Side-chain replacements in an antibody Fv directed at a bacterial polyketide cyclase

The target is a bacterial polyketide cyclase with the sequence: MHQVNRIIDAPAAAVWRVLIDTREWPLWGPSVRAVESPSPLIGPGLRGRIQTPVGLWLPFEITRWEPEHAWAWRIAGLDATGHRVAALDPGRCCVTFDIPRWAPFYRLVCDVALRRIEDRARP

The starting Fv, numbered sequentially along each of VH and VL, is: VH: QVELVQSGAEVKKPGESLKISCKGSGYTFTDYSIGWVRQAPGKGLEWMGEIDPEDSQTEYSPSFQGQVTISADKSISTAYLQWSSLKASDTAMYYCARDIGKNGVYYYWGQGTLVTVSS VL: DIALTQPASVSGSPGQSITISCTGTSSDTVIYEYVSWYQQHPGKAPKLMIYEATERPSGVSNRFSGSKSGNTASLTISGLQAEDEADYYCSSVDYIANVVVFGGGTKLTVL

A model of the two together, with the target as the first chain:
Amino acid sequence: MHQVNRIIDAPAAAVWRVLIDTREWPLWGPSVRAVESPSPLIGPGLRGRIQTPVGLWLPFEITRWEPEHAWAWRIAGLDATGHRVAALDPGRCCVTFDIPRWAPFYRLVCDVALRRIEDRARP
Amino acid sequence: QVELVQSGAEVKKPGESLKISCKGSGYTFTDYSIGWVRQAPGKGLEWMGEIDPEDSQTEYSPSFQGQVTISADKSISTAYLQWSSLKASDTAMYYCARDIGKNGVYYYWGQGTLVTVSS
Amino acid sequence: DIALTQPASVSGSPGQSITISCTGTSSDTVIYEYVSWYQQHPGKAPKLMIYEATERPSGVSNRFSGSKSGNTASLTISGLQAEDEADYYCSSVDYIANVVVFGGGTKLTVL
């Protein structure tokens, strides 16, 4: 149980755009209150800061980047979630979040995030 | 139908060991976590910990860390709670509960195992 | 560690609505999105009534509703009935510390 996934009724490309746009992160990421980023879209090695729900700012770095398929990050020096998108057909995809072993209960946050990502990706 | 069936009531003396069981049926045992919840007589519910039976990853309440061992044998769909040396203060009802794939959301509960520890 | 505080008791008459509060010590309001409510009759295992603050599992009467505001979650029981007399527990999850926490419980008396 170190991952959680959801079949989302939206094209893989639409979901990918929601996942990589830092302006969307506070709208679907329950533990991300705000983001400071040098660019609105993430890419390989991008560094920025996120604000936690208690107002604390933590640095992040994109550590895995597979365009249109996957990305992962490190927060405050700790390996954090992984994010993967696989197309099932033109209108549906499977989105998988990989849960870091040091935070097994973070799957609760990821479940909510996946539902919100679907809402953000629908027309 | 999902069921959790716990082992029977126990009457023990201080210093004795004990292992109680919780057998799950009607579902894929490794798909959901099993939590253990203590209720002392006349008192509230206390979360003791939980186990993911797929890989045996276990989390404990700080209040119970080092006091009990939570384990599972997935080949027989059974979770366990055990003490190496019981105390009178361990007298309580012990429930196992299965989540719904959301940690701490316990929809299915065992019937409880009453453990009485007295001299 | 977070703590959840409930009133020790509440009472109401048949047909009334009552509300049980559950106030947490954490300023991380995301924690209160994962509040669950359990009903426990004497001698019985707890029964899940609400999860994720507002969701009702299958088989639970719509007389039970959950809400949250800030660091407080609430369970509201409308149309109070004799069988609603029970102990009620809130719980939530500290997803940073990886612990589940129960409130102290509230005894509901139906007069």
């Amino acid at each position: 149980m170190h991952q959680v996934n959801r079949i989302i009724d939206a094209p893989a490309a639409a979901v990918w755009r929601v996942l990589i746009d830092t302006r969307e992160w506070p709208l679907w990421g329950p533990s991300v209150r705000a983001v400071e980023s040098p660019s609105p879209l993430i890419g390989p090695g991008l560094r920025g800061r996120i604000q936690t729900p208690v107002g604390l700012w933590l640095p992040f770095e994109i550590t895995r980047w597979e365009p249109e398929h996957a990305w992962a990050w490190r927060i405050a020096g700790l390996d954090a979630t992984g994010h993967r998108v696989a197309a099932l057909d033109p209108g549906r995809c499977c989105v998988t979040f990989d849960i870091p072993r040091w935070a097994p209960f973070y799957r609760l946050v990821c479940d909510v995030a996946l539902r919100r990502i679907e809402d953000r990706a629908r027309p | 139908q999902v069921e959790l069936v716990q082992s029977g009531a126990e009457v023990k003396k201080p210093g004795e060991s004990l292992k109680i069981s919780c057998k799950g049926s009607g579902y894929t045992f490794t798909d959901y976590s099993i939590g253990w919840v203590r209720q002392a007589p006349g008192k509230g519910l206390e979360w003791m910990g939980e186990i993911d039976p797929e890989d045996s990853q276990t989390e404990y309440s700080p209040s119970f860390q080092g006091q009990v061992t939570i384990s599972a044998d997935k080949s027989i769909s059974t979770a366990y709670l055990q003490w190496s040396s019981l105390k009178a203060s361990d007298t309580a009802m012990y429930y196992c509960a299965r989540d719904i794939g959301k940690n701490g959301v316990y929809y299915y509960w065992g019937q409880g195992t009453l453990v009485t520890v007295s001299s | 560690d977070i703590a959840l505080t409930q009133p020790a008791s509440v009472s109401g008459s048949p047909g009334q609505s009552i509300t049980i509060s559950c106030t947490g010590t954490s300023s991380d309001t995301v924690i209160y999105e994962y509040v669950s409510w359990y009903q426990q009759h004497p001698g019985k295992a707890p029964k899940l009534m609400i999860y994720e603050a507002t969701e009702r599992p299958s088989g639970v009467s719509n007389r039970f509703s959950g809400s949250k505001s800030g660091n407080t979650a609430s369970l509201t029981i409308s149309g109070l009935q004799a069988e609603d007399e029970a102990d009620y527990y809130c719980s939530s999850v500290d997803y940073i510390a990886n612990v589940v926490v129960f409130g102290g419980g509230t005894k509901l008396t139906v007069l």

All structures and outcomes described here are predictions from a structural model, and none has been verified by measurement.

The first variant, VL Tyr32Ile + Val99Ser, replaces a CDR-L1 tyrosine with no stable target contact and a CDR-L3 valine that grazes target Phe105. Predicted binding is weaker than for the starting design, which remains the reference. The new residues engage the target no more than the old, while VH Asp55 and Gln57 lose contacts with target His2 and Pro104, suggesting an indirect effect through loop shape.

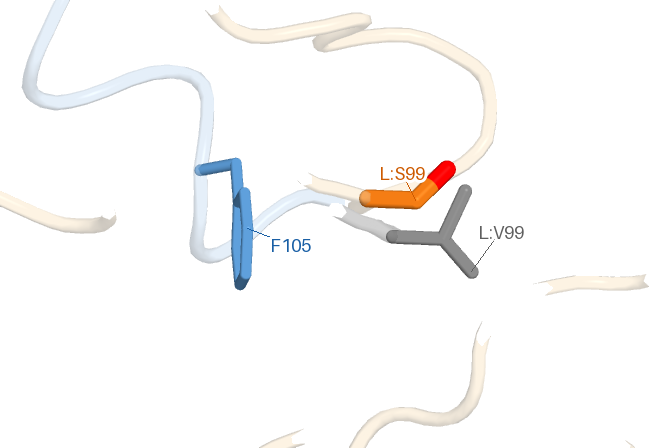
VL Val99Ser beside target Phe105, with the old side chain in gray, the new one in orange and the target in blue. The close-ups each come from a single predicted structure, whose polar contacts are dashed; the text follows the consensus of the predictions, so the two can differ.

VH Lys102Arg alters a CDR-H3 lysine that forms a salt bridge with target Asp111, close to the like charge of target Arg115. Predicted affinity is essentially unchanged, and lysine is retained. Arginine keeps both charge interactions and adds packing on target Leu108, so either cation appears to serve in this setting.

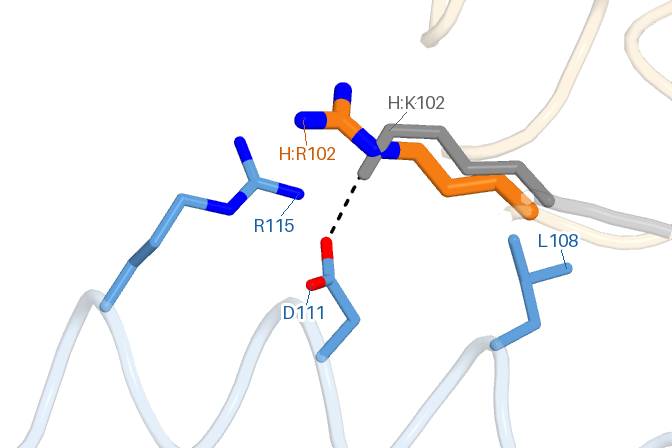
VH Lys102Arg with target Leu108, Asp111 and Arg115.

In VH Asp55Thr + Asn103Thr, the original aspartate hydrogen-bonds to target His2 and the asparagine rests against target Phe105, Arg107 and Leu108. The pair is expected to reduce affinity. Thr55 finds no lasting partner, Thr103 reaches only Leu108, and VH Trp47 and Glu59 come away from Phe105. Poorer coverage of this ring may be the cause, though either replacement could be responsible.

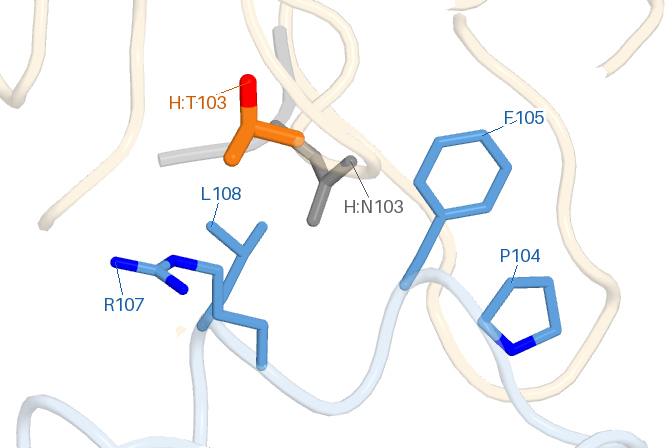
VH Asn103Thr with target Pro104, Phe105, Arg107 and Leu108.

VL Glu33Tyr replaces a CDR-L1 glutamate that is salt-bridged to target Arg116. Predicted affinity increases, and the variant becomes the reference. The tyrosine lies against target Val112, and in this background covering a hydrophobic patch of the helix may be worth more than an ion pair that competes with water.

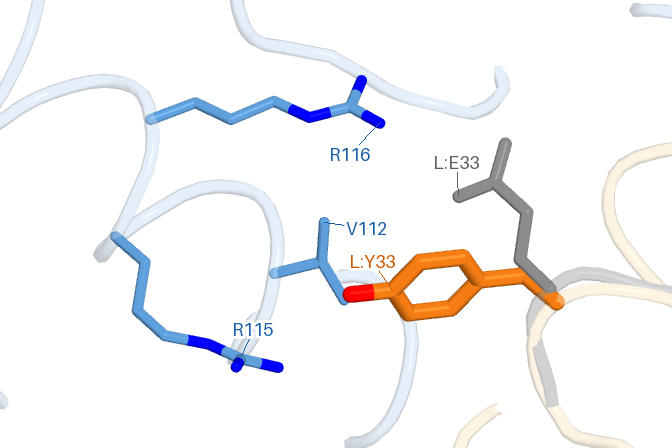
VL Glu33Tyr with target Val112, Arg115 and Arg116.

VH Lys102Arg + Asn103Gly changes adjacent residues that together contact target Phe105, Arg107, Leu108 and Asp111. Predicted binding is much weaker. The arginine lacks the Asp111 salt bridge yet stays near target Arg115, and the glycine only brushes Phe105 and Leu108. The loop seems to give up packing and attraction while retaining a repulsion.

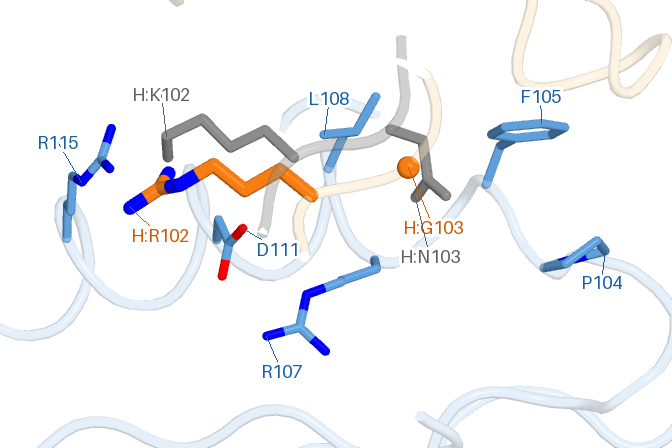
VH Lys102Arg + Asn103Gly with target Phe105, Arg107, Leu108, Asp111 and Arg115.

VH Asp52Glu + VL Glu52Lys involves an aspartate that touches target Met1 and a glutamate that pairs with target Arg115 near target Asp111. Predicted affinity decreases sharply. Neither new residue holds a contact, the Fv shifts, and VH Trp47 and Glu50 leave target Phe105. Reversing the charge opposite Arg115 is a plausible cause, although it is not tested alone.

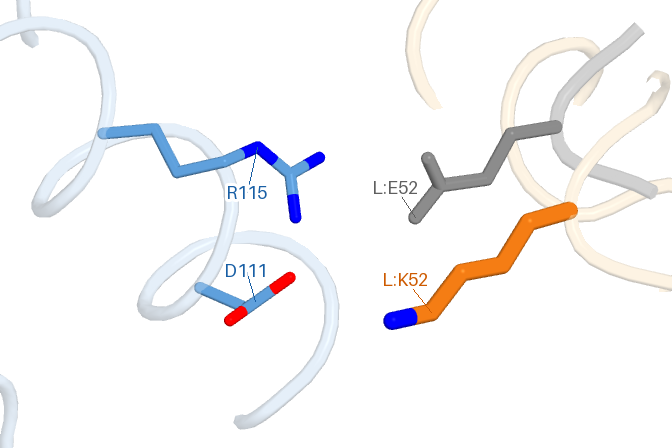
VL Glu52Lys with target Asp111 and Arg115.

In VH Gln57Tyr + VL Asp28Ile, the original glutamine hydrogen-bonds to the backbone of target Arg101 and lies against target Pro104, while the aspartate contacts target Pro53. The variant is expected to reduce affinity greatly. The model cannot place this Fv reliably on the target, so there are no contacts to show which replacement is at fault.

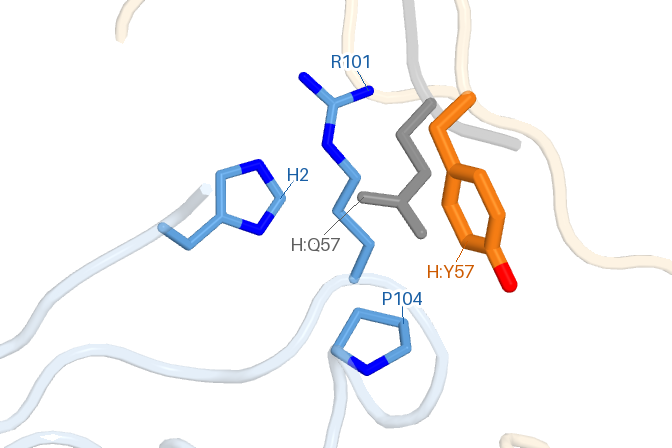
VH Gln57Tyr with target His2, Arg101 and Pro104.

VH Asn103Gly, now alone, removes the side chain that meets target Phe105, Arg107 and Leu108. Predicted binding is weaker. Glycine merely skims all three, and VH Lys102 loses its contact with Leu108, so reduced packing is the likely cost. The penalty is smaller than with Lys102Arg included, implying that arginine adds to it in this background.

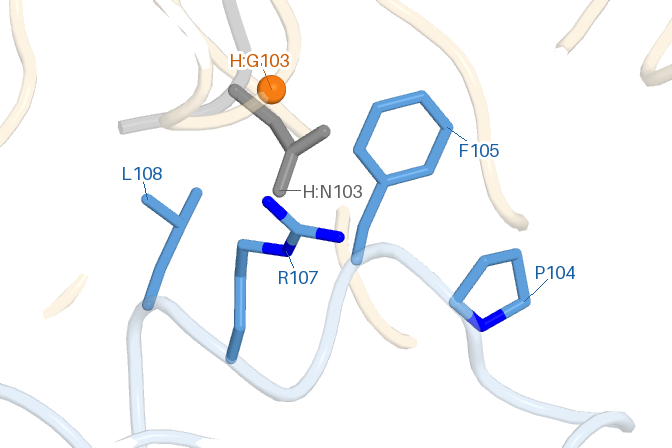
VH Asn103Gly with target Pro104, Phe105, Arg107 and Leu108.

VH Glu59Asp shortens a CDR-H2 side chain lying across target Pro104 and Phe105. Predicted affinity decreases. Aspartate reaches only Phe105, and VH Gln57 loses its hydrogen bond to the backbone of target Arg101. Since the charge is conserved, length is probably what matters.

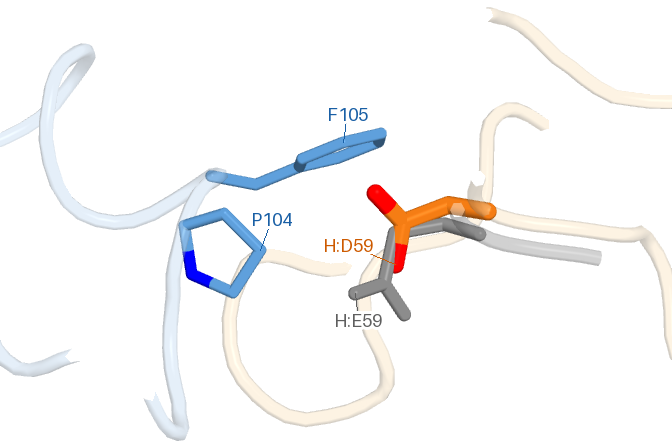
VH Glu59Asp with target Pro104 and Phe105.

VH Asn103Gly + VL Tyr34Leu replaces the asparagine beside target Phe105, Arg107 and Leu108, along with a tyrosine covering target Leu108, Val109 and Val112. Predicted binding is stronger, and both replacements join VL Tyr33 in the reference. Leucine keeps the contacts with Leu108 and Val109, while the glycine again makes little contact. VH Val105 now meets Leu108, VH Lys102 packs against target Asp111 and VH Asp52 pairs with target Arg101, though some other CDR-H2 contacts lapse. Because glycine alone is unfavorable, the gain points to leucine, at least in this pairing. Its smaller aliphatic side chain may let CDR-H3 settle closer to the helix.

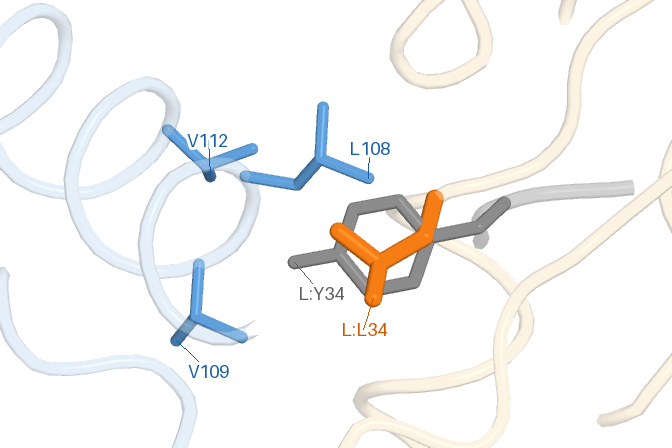
VL Tyr34Leu with target Leu108, Val109 and Val112.

In VH Lys102Tyr + VL Val99Tyr, the original lysine runs along target Val4, Arg107 and Leu108 and forms a salt bridge with target Asp111, while the valine sits at the fringe of target Phe105. The combination is expected to reduce affinity. Tyr102 keeps Leu108 but offers Asp111 a hydrogen bond in place of the ion pair, and Tyr99 remains peripheral. The lost charge and narrower packing are the likeliest explanation.

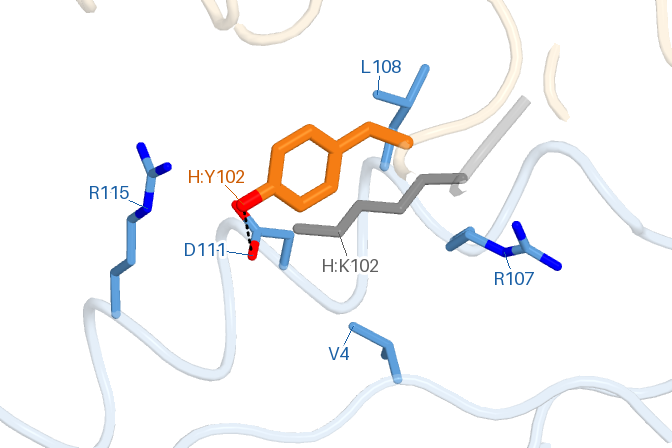
VH Lys102Tyr with target Val4, Arg107, Leu108, Asp111 and Arg115.

VL Ser27Asp + Asn98Tyr changes a serine that grazes target Pro53 and Val54, and an asparagine that hydrogen-bonds to the backbone of target Trp102 while contacting target Pro104 and Phe105. Predicted binding is far weaker. Asp27 stays marginal, Tyr98 retains only Phe105, and VH Gln57 loses its bond to the target Arg101 backbone. A bulky ring probably cannot substitute for a small amide so close to the target's main chain.

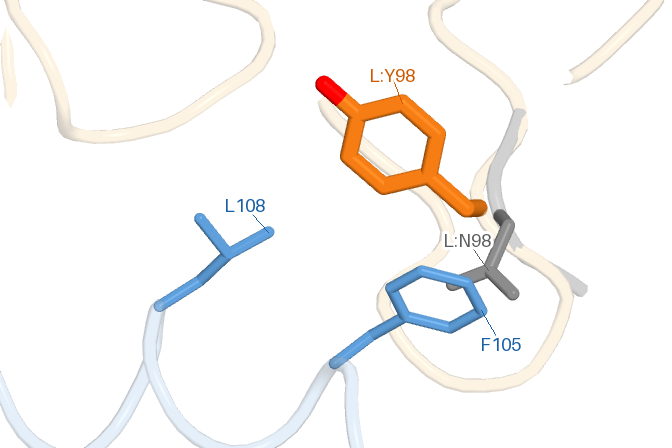
VL Asn98Tyr with target Phe105 and Leu108, the old binder superimposed on the new pose.

VH Lys102Arg + VL Tyr33Glu replaces the lysine paired with target Asp111 and the tyrosine, which in the current reference packs against and hydrogen-bonds to target Arg116. The pair is expected to enhance affinity and is carried into the reference. Arginine keeps the lysine's contacts, and glutamate restores the Arg116 salt bridge. Earlier, arginine brought no benefit and tyrosine outperformed glutamate, so the setting created by VH Gly103 and VL Leu34 seems to matter. Tyr33 no longer covers target Val112 there, which may make it dispensable, but neither replacement can be credited alone.

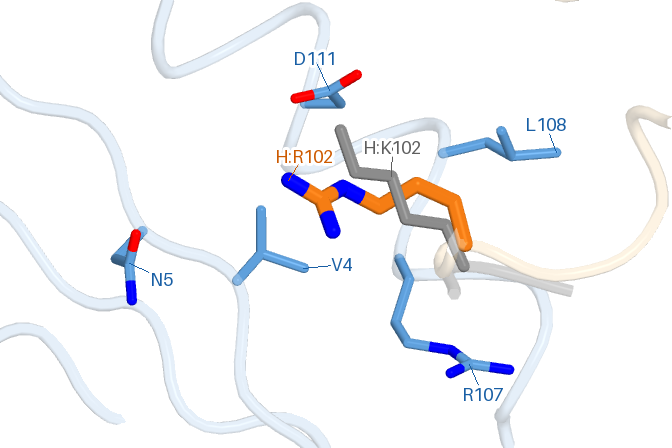
VH Lys102Arg with target Val4, Asn5, Arg107, Leu108 and Asp111.

VH Gly101Asp + VL Tyr32Gly involves a glycine whose backbone hydrogen-bonds to target Arg107 and a tyrosine with no persistent target contact. Predicted affinity decreases. Gly32 likewise has no partner, and although Asp101 forms a salt bridge with Arg107, VH Arg102 loses its packing on target Arg107, Leu108 and Asp111. The new ion pair may displace its neighbor, or Tyr32 may support the loops, since both variants lacking it fare worse.

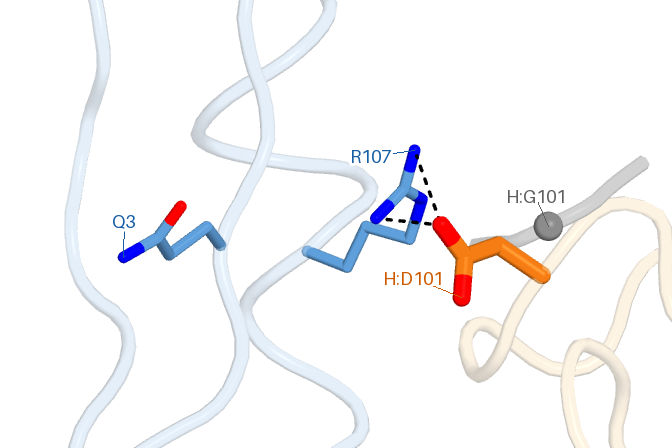
VH Gly101Asp with target Gln3 and Arg107.

VL Val100Ile enlarges a CDR-L3 valine that rests on target Phe105. Predicted binding is much weaker. Isoleucine still touches the ring, but VL Tyr95 no longer does, and VH Arg102 comes away from target Arg107 and Leu108. The pocket appears too tight for even one extra carbon.

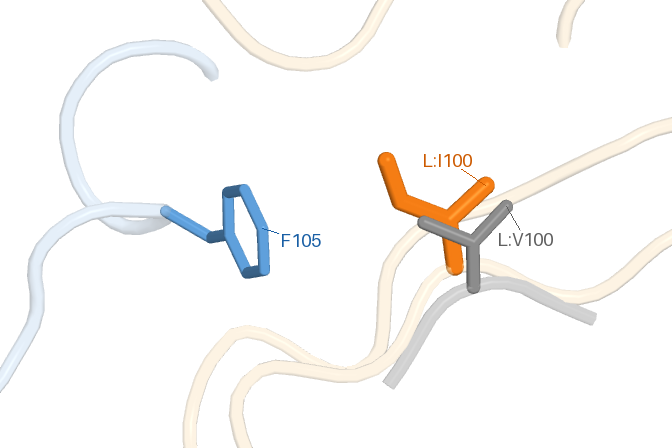
VL Val100Ile with target Phe105.

The best design carries VH Lys102Arg + VH Asn103Gly + VL Tyr34Leu, with VL Glu33 restored, and its predicted binding is far stronger than that of the starting Fv. Its sequence is: VH: QVELVQSGAEVKKPGESLKISCKGSGYTFTDYSIGWVRQAPGKGLEWMGEIDPEDSQTEYSPSFQGQVTISADKSISTAYLQWSSLKASDTAMYYCARDIGRGGVYYYWGQGTLVTVSS VL: DIALTQPASVSGSPGQSITISCTGTSSDTVIYELVSWYQQHPGKAPKLMIYEATERPSGVSNRFSGSKSGNTASLTISGLQAEDEADYYCSSVDYIANVVVFGGGTKLTVL

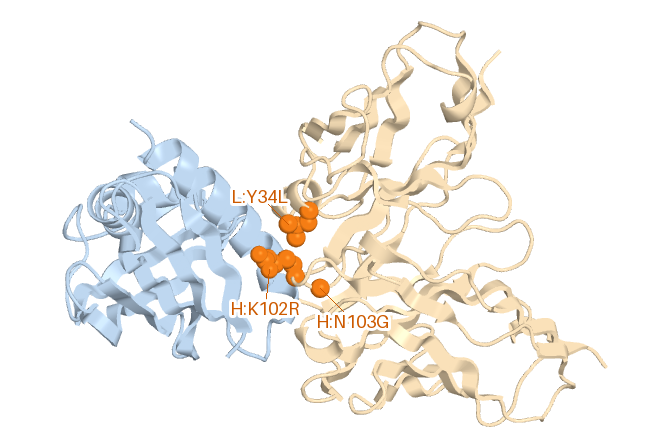
The final complex, with the target in pale blue, the binder in pale orange and side chains that differ from the start as orange spheres.

The predictions favor a binder that closely surrounds target Phe105, here with VH Trp47, Glu50 and Glu59 and VL Val93, Tyr95, Asn98 and Val100. Against target Leu108 and Val109 they favor leucine at VL 34, accompanied by glycine at VH 103. Around this hydrophobic center, the preferred charges are complementary: a long cation at VH 102 for target Asp111, and glutamates at VL 52 and, in the final setting, VL 33 for target Arg115 and Arg116. Amides at VH 57 and VL 98 suit the backbone of target Arg101 and Trp102.

The predictions disfavor enlarging VL Val100, shortening VH Glu59, and trimming VH Asn103 while VL Tyr34 remains. On the less certain evidence of paired replacements, they also argue against tyrosine at VH 57, VH 102 or VL 98, a positive charge at VL 52, and the removal of VL Tyr32.